# Minibinder variants against a curlin-associated protein

The target was a curlin-associated protein from Alphaproteobacteria. Its binding site was a largely hydrophobic face of β-strands, bordered by arginine-rich loops and by the exposed edge of the C-terminal strand.

Target sequence: MTKAYHIKTAALALLIGVGAASTSFADSNRVSISQFGRDHSIGASQGGQYNRLNVFQRGHSNLSIHTQDGRRNSVSVEQSGRMNDAVTGQIGRNNRSVTGQSGRYNNSVTTQSGRCNIAGVAQFGRNNTADVDQAGKCNAVGVIQTGNGNHATSRQSGRGNVSVIVQD

The starting design was a 70-residue minibinder, with two helices lying across that face and a short strand running along its edge.

Starting sequence: MTVEEFFEKVKEIVAKLEEVPDDDSKEFQELQKKFEKLHKQAIKDFKKEAEENKANGIHRKKIIKFLLQN

Predicted starting complex, target first:
Amino acid sequence: MTKAYHIKTAALALLIGVGAASTSFADSNRVSISQFGRDHSIGASQGGQYNRLNVFQRGHSNLSIHTQDGRRNSVSVEQSGRMNDAVTGQIGRNNRSVTGQSGRYNNSVTTQSGRCNIAGVAQFGRNNTADVDQAGKCNAVGVIQTGNGNHATSRQSGRGNVSVIVQD
Amino acid sequence: MTVEEFFEKVKEIVAKLEEVPDDDSKEFQELQKKFEKLHKQAIKDFKKEAEENKANGIHRKKIIKFLLQN
């Protein structure tokens, strides 16, 4: 069964008289959620405009919590298996995060503040943890964990920093 | 692809992103999509390598690369 979640931002213009159309921020933000299986949980909040959130969950008991505040921020999450947790926070503009989890008990936290920050996290296996924090301009991180019990932390501050972490 | 190749290609994308003056432009968005495609290909390659190493009893060591910009 597919479930869609929509976040609506009220604009002051919605309080203005008959026939008036305001530019609703709900039309400028987009959410696409697909849940297949059982006991999945998703929490999402979008403030601002032109933010996009795509979440795909398959299996059971996967958790996604994603917050976007600003302009043209993008989150894409795919969770397969069970008991995978993904948390993403984006503040600013043109921040982009892609998270893929396959297996069990994988945990991902991605925080991006500023603009043009790019994060990709992929976890395959069990009990892998990734904690990514980007602050600034055009920082990029790629994390790929293919084994069990791997732990990766990346903190980037400034501009144009690149980190790549591959663990198995 | 190797980890070194992945790292170098990500550096190229970041450098190009910094050169694009308008981050609302189609060019900027295409570069971000390029990262996604690159990351997806790296996932395929490293996942396959990990499966082959496990079958052969080999564990790849952790590899961390950093680029510090000016």
């Amino acid at each position: 069964m597919t479930k869609a979640y929509h976040i609506k931002t009220a604009a002051l213009a919605l309080l203005i008289g008959v026939g008036a159309a305001s530019t609703s921020f709900a039309d400028s933000n987009r959410v696409s959620i697909s849940q297949f299986g059982r006991d999945h949980s998703i929490g999402a909040s979008q403030g601002g405009q032109y933010n996009r959130l795509n979440v795909f969950q398959r299996g059971h008991s996967n958790l996604s919590i994603h917050t976007q505040d600003g302009r043209r921020n993008s989150v894409s999450v795919e969770q397969s298996g069970r008991m995978n947790d993904a948390v993403t926070g984006q503040i600013g503009r043109n921040n982009r995060s892609v998270t893929g989890q396959s297996g069990r008990y994988n945990n991902s936290v991605t925080t991006q503040s500023g603009r043009c920050n790019i994060a990709g996290v992929a976890q395959f296996g069990r009990n892998n943890t990734a904690d990514v924090d980007q602050a600034g301009k055009c920082n990029a991180v790629g994390v790929i964990q293919t084994g069990n019990g791997n732990h990766a932390t990346s903190r980037q501050s400034g501009r144009g920093n690149v980190s790549v972490i591959v663990q198995d | 692809m190797t980890v070194e190749e992945f790292f170098e290609k990500v550096k190229e994308i970041v450098a190009k992103l910094e050169e694009v003056p308008d981050d609302d432009s189609k060019e900027f968005q295409e570069l971000q999509k390029k990262f996604e495609k690159l990351h997806k290909q790296a996932i395929k390659d490293f996942k396959k390598e990990a499966e082959e190493n496990k079958a052969n009893g080999i564990h790849r060591k952790k590899i961390i690369k950093f680029l510090l910009q000016n």

All structures and outcomes here came from computational prediction rather than measurement, so real binding may differ. Each round was compared with the parent sequence, meaning the best design up to that point. Mutations were always in the binder, and target residues are identified as such.

## Round 1: His39→Asn and Gln69→Ile

The pair His39→Asn and Gln69→Ile was predicted to diminish binding and was not kept. In the second helix, His39 had rested on target Gly120 and Val121, hydrogen bonding to the glycine backbone, while Gln69 in the strand had touched target Gly160. The variant could not be placed reliably on the target, so its contacts were unknown. The shorter asparagine may have failed to reach the backbone, but neither mutation was tested alone.

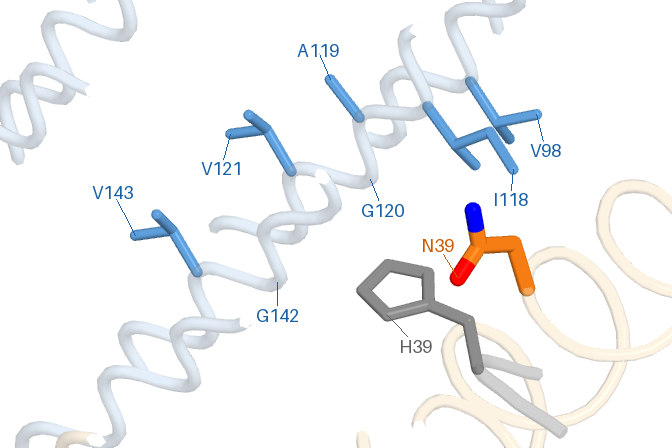
His39→Asn is shown near target Gly120 and Val121, with the old side chain in gray, the new one in orange and target residues in blue. Here and below, any dashes link polar atoms that lie close in one sampled model; the discussion ignores those that don't recur across predictions.

## Round 2: Ile63→Thr and Lys65→Thr

With Ile63→Thr and Lys65→Thr, predicted binding was improved, and the variant became the parent sequence. In the loop before the strand, Ile63 had only grazed the target, whereas Thr63 lay against target Gln167. The backbone hydrogen bond with target Val164 passed from binder position 65 to Phe66, leaving Thr65 in light contact. This suggested that the strand had slid by one residue. Threonine suits extended backbones and may have favored the new pairing, although the two mutations could not be judged separately.

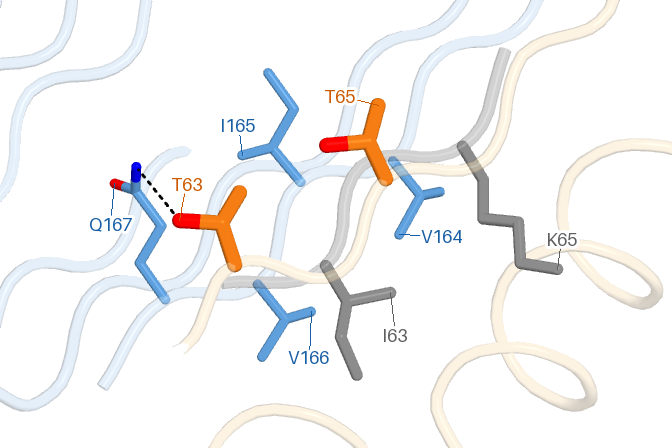
Ile63→Thr and Lys65→Thr appear beside target Val164 through Gln167, with the old binder superimposed on the new pose.

## Round 3: Phe66→Arg

Phe66→Arg was predicted to boost binding and was carried forward. The backbone partner of this strand position changed from target Val164 to Val166. Binder Ile64 gained a backbone hydrogen bond with target Asp168, and binder Thr65 now touched and hydrogen bonded to target Gln167. The strand had apparently slid again, into fuller pairing with the target's edge. Attraction between the arginine and the target's acidic C-terminal end may have encouraged this alignment.

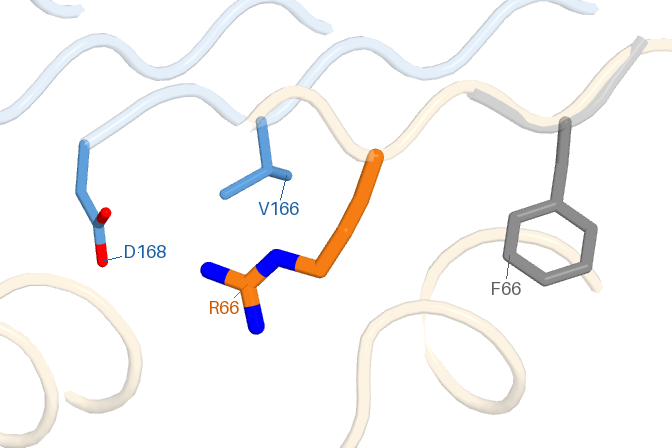
Phe66→Arg is drawn with target Val166 and Asp168, with the old binder overlaid on the new pose.

## Round 4: Asp24→Trp

Asp24→Trp was predicted to be neutral, so the parent sequence was retained. From the loop between the helices, Asp24 had formed salt bridges with target Arg71, Arg72 and Arg93. Tryptophan instead lay against target Tyr50, Arg71 and Arg72. Elsewhere, binder Thr65 lost its hydrogen bond to target Gln167, and binder Gln69 left target Ser163. Aromatic rings stack well on arginine, which may have roughly offset these losses.

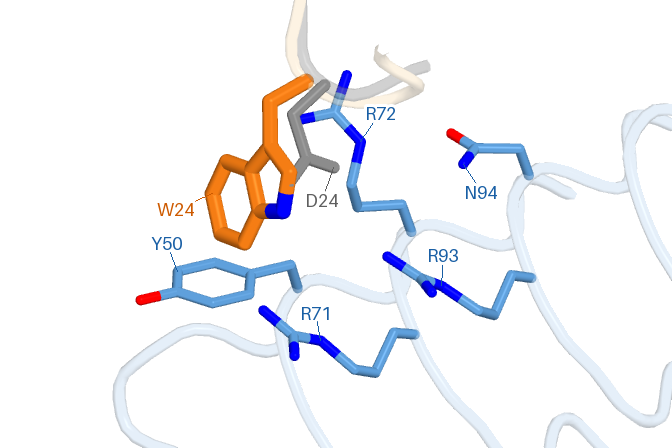
Asp24→Trp is shown among target Tyr50, Arg71, Arg72 and Arg93.

## Round 5: Leu17→Ile and Glu36→Gln

The variant carrying Leu17→Ile and Glu36→Gln was predicted to bind far more weakly and was dropped. In the first helix, Leu17 had covered target Cys116 and Ile118, whereas isoleucine met target Cys138. In the second helix, Gln36 still touched target Val98, but the salt bridge to target Arg96 became a hydrogen bond. Either the displaced hydrophobic contact or the lost charge pair could have been responsible, as could both.

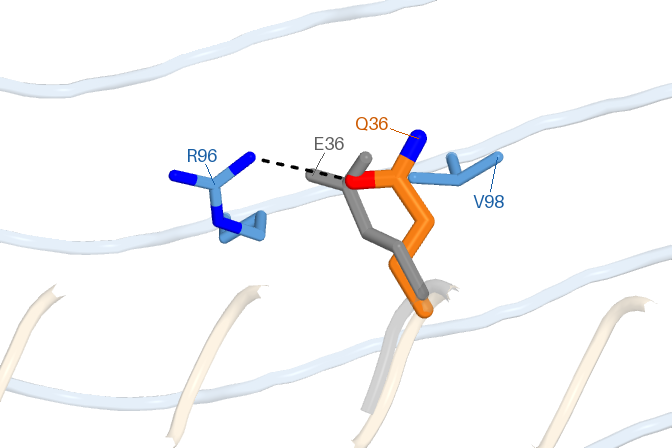
Glu36→Gln is pictured with target Arg96 and Val98.

## Round 6: Ile64→Arg

Ile64→Arg was predicted to be beneficial and entered the parent sequence. This strand position kept its backbone hydrogen bond with target Asp168, and the new side chain added a salt bridge to the same residue. The gain probably came from supplying a complementary charge without disturbing the strand pairing.

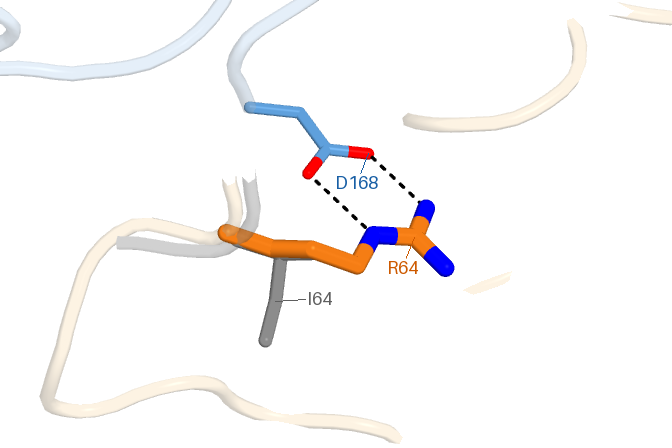
Ile64→Arg is shown next to target Asp168.

## Round 7: Ala42→Val and Thr63→Tyr

Together, Ala42→Val and Thr63→Tyr scored far below the parent sequence, and neither was kept. Position 42 in the second helix only brushed target Ile144, before and after. Thr63 had by now settled against target Asn150, while tyrosine made just a glancing contact with target Asp168. Binder Glu36 lost its packing against target Arg96, as did binder Leu67 against target Ile165.

In the other direction, binder Gln69 gained a hydrogen bond to target Ser163, and binder Glu49 no longer sat near the like charge of target Asp168. The bulkier residues may have altered how the binder sat, but these mixed changes did not clearly explain so large a drop.

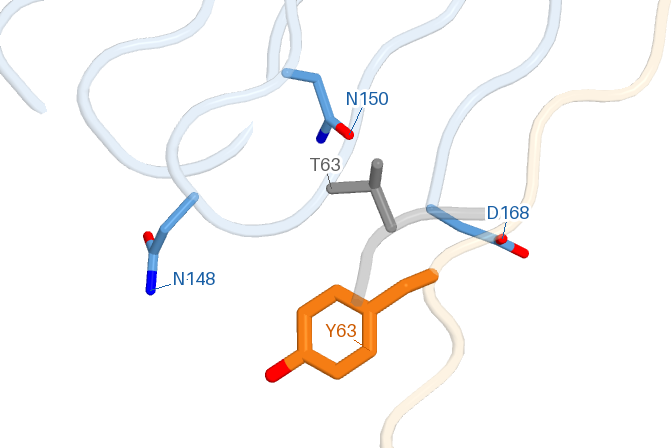
Thr63→Tyr appears with target Asn148, Asn150 and Asp168.

## Round 8: Lys11→Phe

Predicted binding was reduced by Lys11→Phe, which was set aside. From the first helix, Lys11 had leaned on target Val162, but phenylalanine hardly reached it. The flexible hydrocarbon stem of lysine may have fitted this spot better than a rigid ring, despite the ring being more hydrophobic.

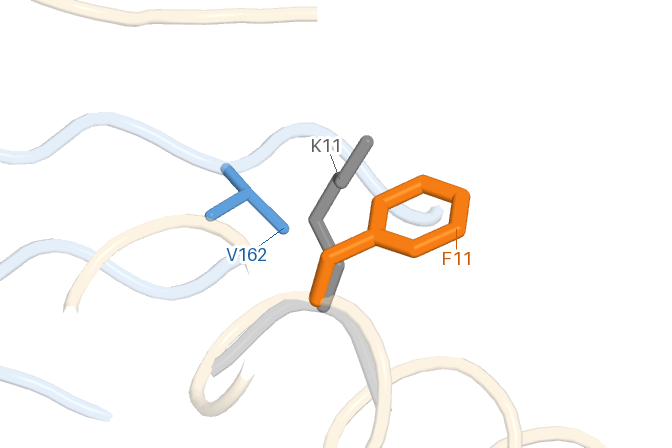
Lys11→Phe is drawn beside target Val162.

## Round 9: Asp23→Glu and Ile43→Ala

With Asp23→Glu and Ile43→Ala, the binder was predicted to bind more tightly, and both were carried forward. In the loop, Asp23 had formed a salt bridge with target Arg93 and hydrogen bonds with target Asn94. The longer glutamate paired with target Arg115 instead. In the second helix, Ala43 kept contact with target Phe124 and Ile144 but gave up target Ala122.

Binder His39 now reached target Ala122 and Gly142, and binder Phe6 reached target Ile144. Less bulk at position 43 may have let the helices settle closer to the sheet, though neither mutation could be credited alone.

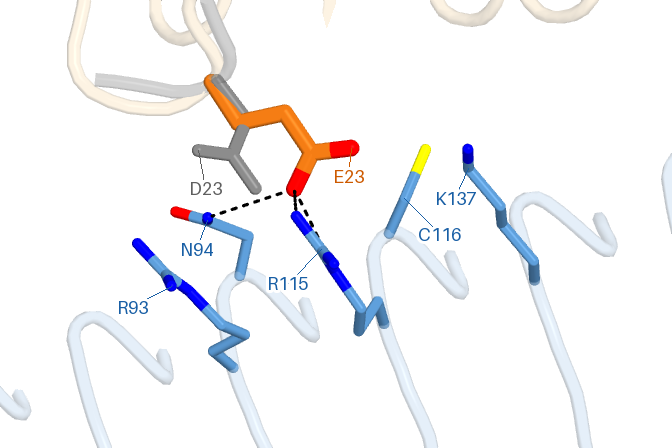
Asp23→Glu is shown with target Arg93, Asn94 and Arg115.

## Round 10: Gln32→Met

Gln32→Met left predicted binding essentially unchanged and was not adopted. In the second helix, Gln32 had hydrogen bonded to target Arg96 and the backbone of target Asn94. Methionine lost those bonds, stayed against target Arg96 and Ile118, and added target Cys116. Binder Gln29 also picked up a hydrogen bond to target Asn94, so the gains and losses appeared to balance.

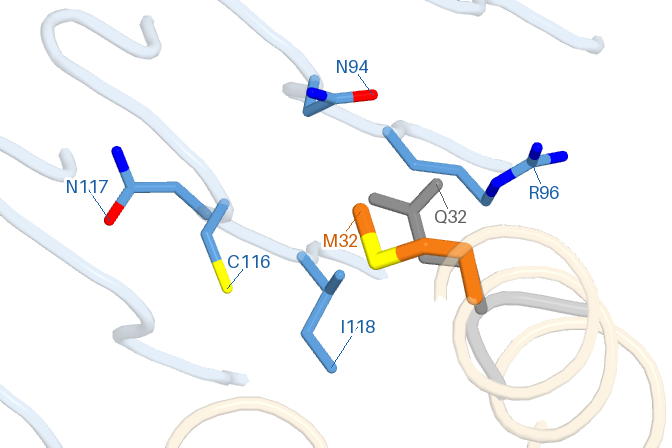
Gln32→Met is pictured among target Asn94, Arg96, Cys116 and Ile118.

## Round 11: Val14→Trp

Val14→Trp was predicted to be strongly deleterious, and valine was retained. In the first helix, Val14 had fitted against target Cys138, Gly160 and Val162. Tryptophan spread to target Ile118, Asn139 and Ala140 and hydrogen bonded to the backbone of target Cys138. However, binder Leu17 lost target Cys116, binder Glu18 lost target Cys138, and binder Asp24 lost its salt bridge with target Arg71. The large ring probably made its own contacts by propping other residues away from the surface.

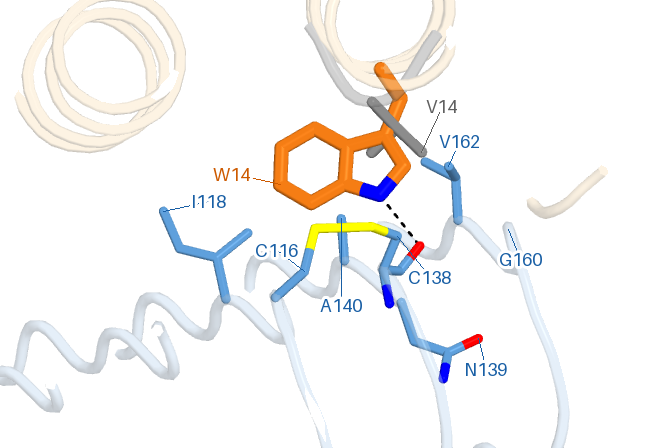
Val14→Trp appears with target Ile118, Cys138, Asn139, Ala140 and Val162.

## Round 12: Glu36→Arg and Arg64→Pro

Combining Glu36→Arg with Arg64→Pro was predicted to diminish binding, so the parent sequence stood. Arg36 still touched target Val98, but it put a positive charge where glutamate had paired with target Arg96. Binder Gln32 also lost its hydrogen bond to that arginine. Proline, which has neither a charge nor a backbone NH, lost the salt bridge and hydrogen bond to target Asp168 and found no stable contact. Binder Thr63 shifted from target Asn150 to Asp168. Both mutations removed a charge pair, so either could have contributed.

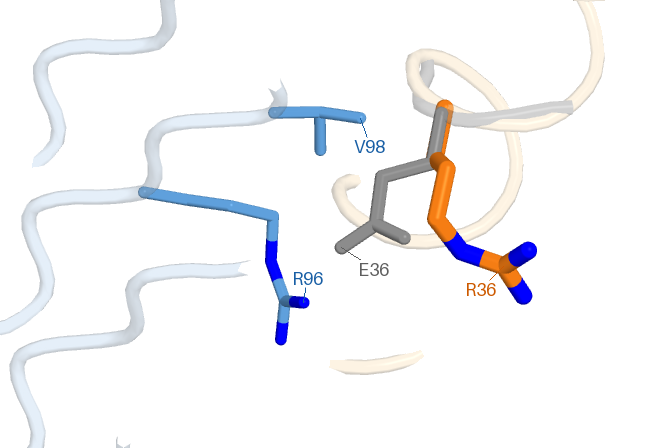
Glu36→Arg is drawn near target Arg96 and Val98.

## Round 13: Val14→Thr

Val14→Thr scored about level with the parent sequence and was not carried forward. Threonine kept target Val162 and exchanged target Cys138 and Gly160 for Ala140, while binder Leu17 gained contact with target Ile118. Threonine has nearly the shape of valine, so the contrast with tryptophan suggested that size mattered more here than strict hydrophobicity.

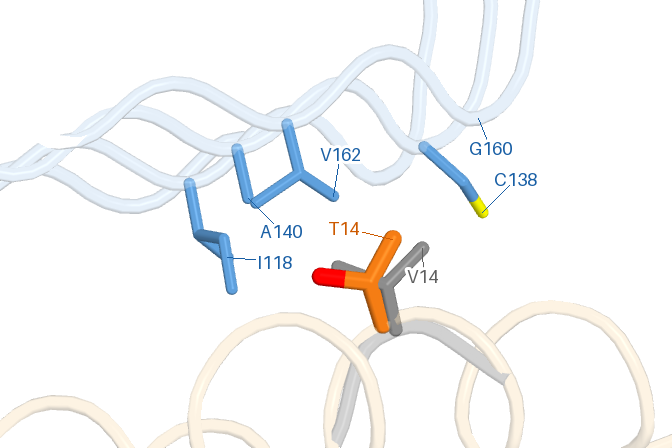
Val14→Thr is shown with target Cys138, Ala140, Gly160 and Val162.

## Round 14: His39→Trp

The His39→Trp variant was predicted to bind more weakly and was discarded. Histidine had hydrogen bonded to the backbones of target Gly120 and Val143. Tryptophan covered more of the sheet, extending to target Val98, but made neither bond. Binder Phe6 also left target Ile144, and target Arg96 lost its hydrogen bond from binder Gln32 and its packing against binder Glu36. Glycines leave the target backbone accessible here, which probably suited a compact polar ring.

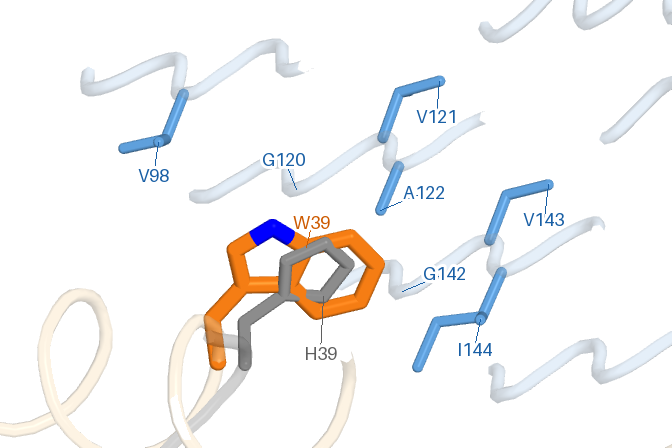
His39→Trp is pictured with target Val98, Gly120, Gly142, Val143 and Ile144.

## Round 15: Val3→Tyr and Lys33→Met

Val3→Tyr with Lys33→Met was predicted to be deleterious, and neither was adopted. At the start of the first helix, tyrosine rested on target Val166 as valine had. Position 33 in the second helix only skimmed target Arg96 with either side chain. The contacts did not explain this outcome.

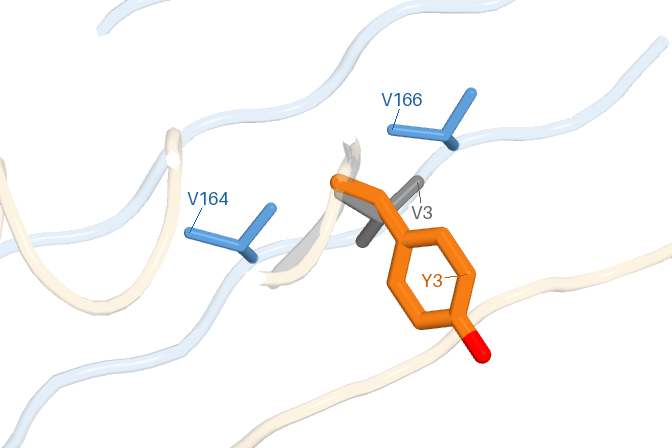
Val3→Tyr appears beside target Val164 and Val166.

## Round 16: Phe7→Ile and Leu68→Asp

After Phe7→Ile and Leu68→Asp, predicted binding was reduced, and the parent sequence was kept. In the first helix, Ile7 preserved the contacts with target Val162 and Val164. In the strand, Asp68 lost the backbone hydrogen bond to target Val164 and only grazed target Asn161 and Val162. Binder Arg64 lost its backbone bond to target Asp168, and binder Thr63 left target Asn150, although binder Glu49 escaped the nearby like charge. Aspartate is a poor strand former and may have loosened the pairing, but a cost from Ile7 could not be excluded.

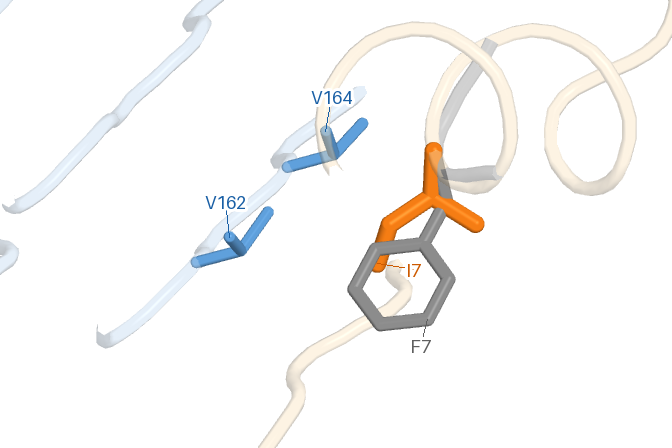
Phe7→Ile is drawn with target Val162 and Val164.

## The best design

The best design came from round 9 and scored far above the start, with a confidently predicted interface. It carried Asp23→Glu, Ile43→Ala, Ile63→Thr, Ile64→Arg, Lys65→Thr and Phe66→Arg.

Final sequence: MTVEEFFEKVKEIVAKLEEVPDEDSKEFQELQKKFEKLHKQAAKDFKKEAEENKANGIHRKKTRTRLLQN

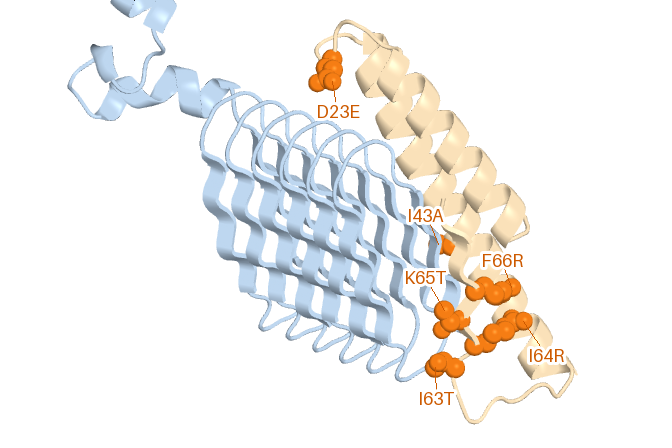
The whole final complex is shown with the target in pale blue, the binder in pale orange and the side chains that differ from the start as orange spheres.

## What this target wants from a binder

The predictions favored a binder strand paired along the target's edge, with the backbones of binder positions 64, 66, 68 and 70 meeting target Asp168, Val166, Val164 and Val162, respectively. Arginines at 64 and 66 each improved predicted binding, and both ended up in salt bridges with target Asp168. Threonines at 63 and 65 were favored as a pair.

Across the sheet, the best model relied on hydrophobic binder residues, including Phe6, Phe7, Leu17, Phe35 and Phe46. The predictions preferred a small branched residue at 14, histidine at 39 and lysine over phenylalanine at 11, while Ala43 was favored together with Glu23. Acidic binder residues at 18, 23, 24 and 36 matched the target's arginines, although tryptophan was tolerated at 24, as was methionine at nearby 32.

The predictions disfavored tryptophan at 14 or 39, where wider contact came at the expense of other interactions. Variants that removed the acid at 36, put proline at 64 or aspartate at 68, or enlarged 42 and 63 also fared worse, though these mutations were tested only in pairs.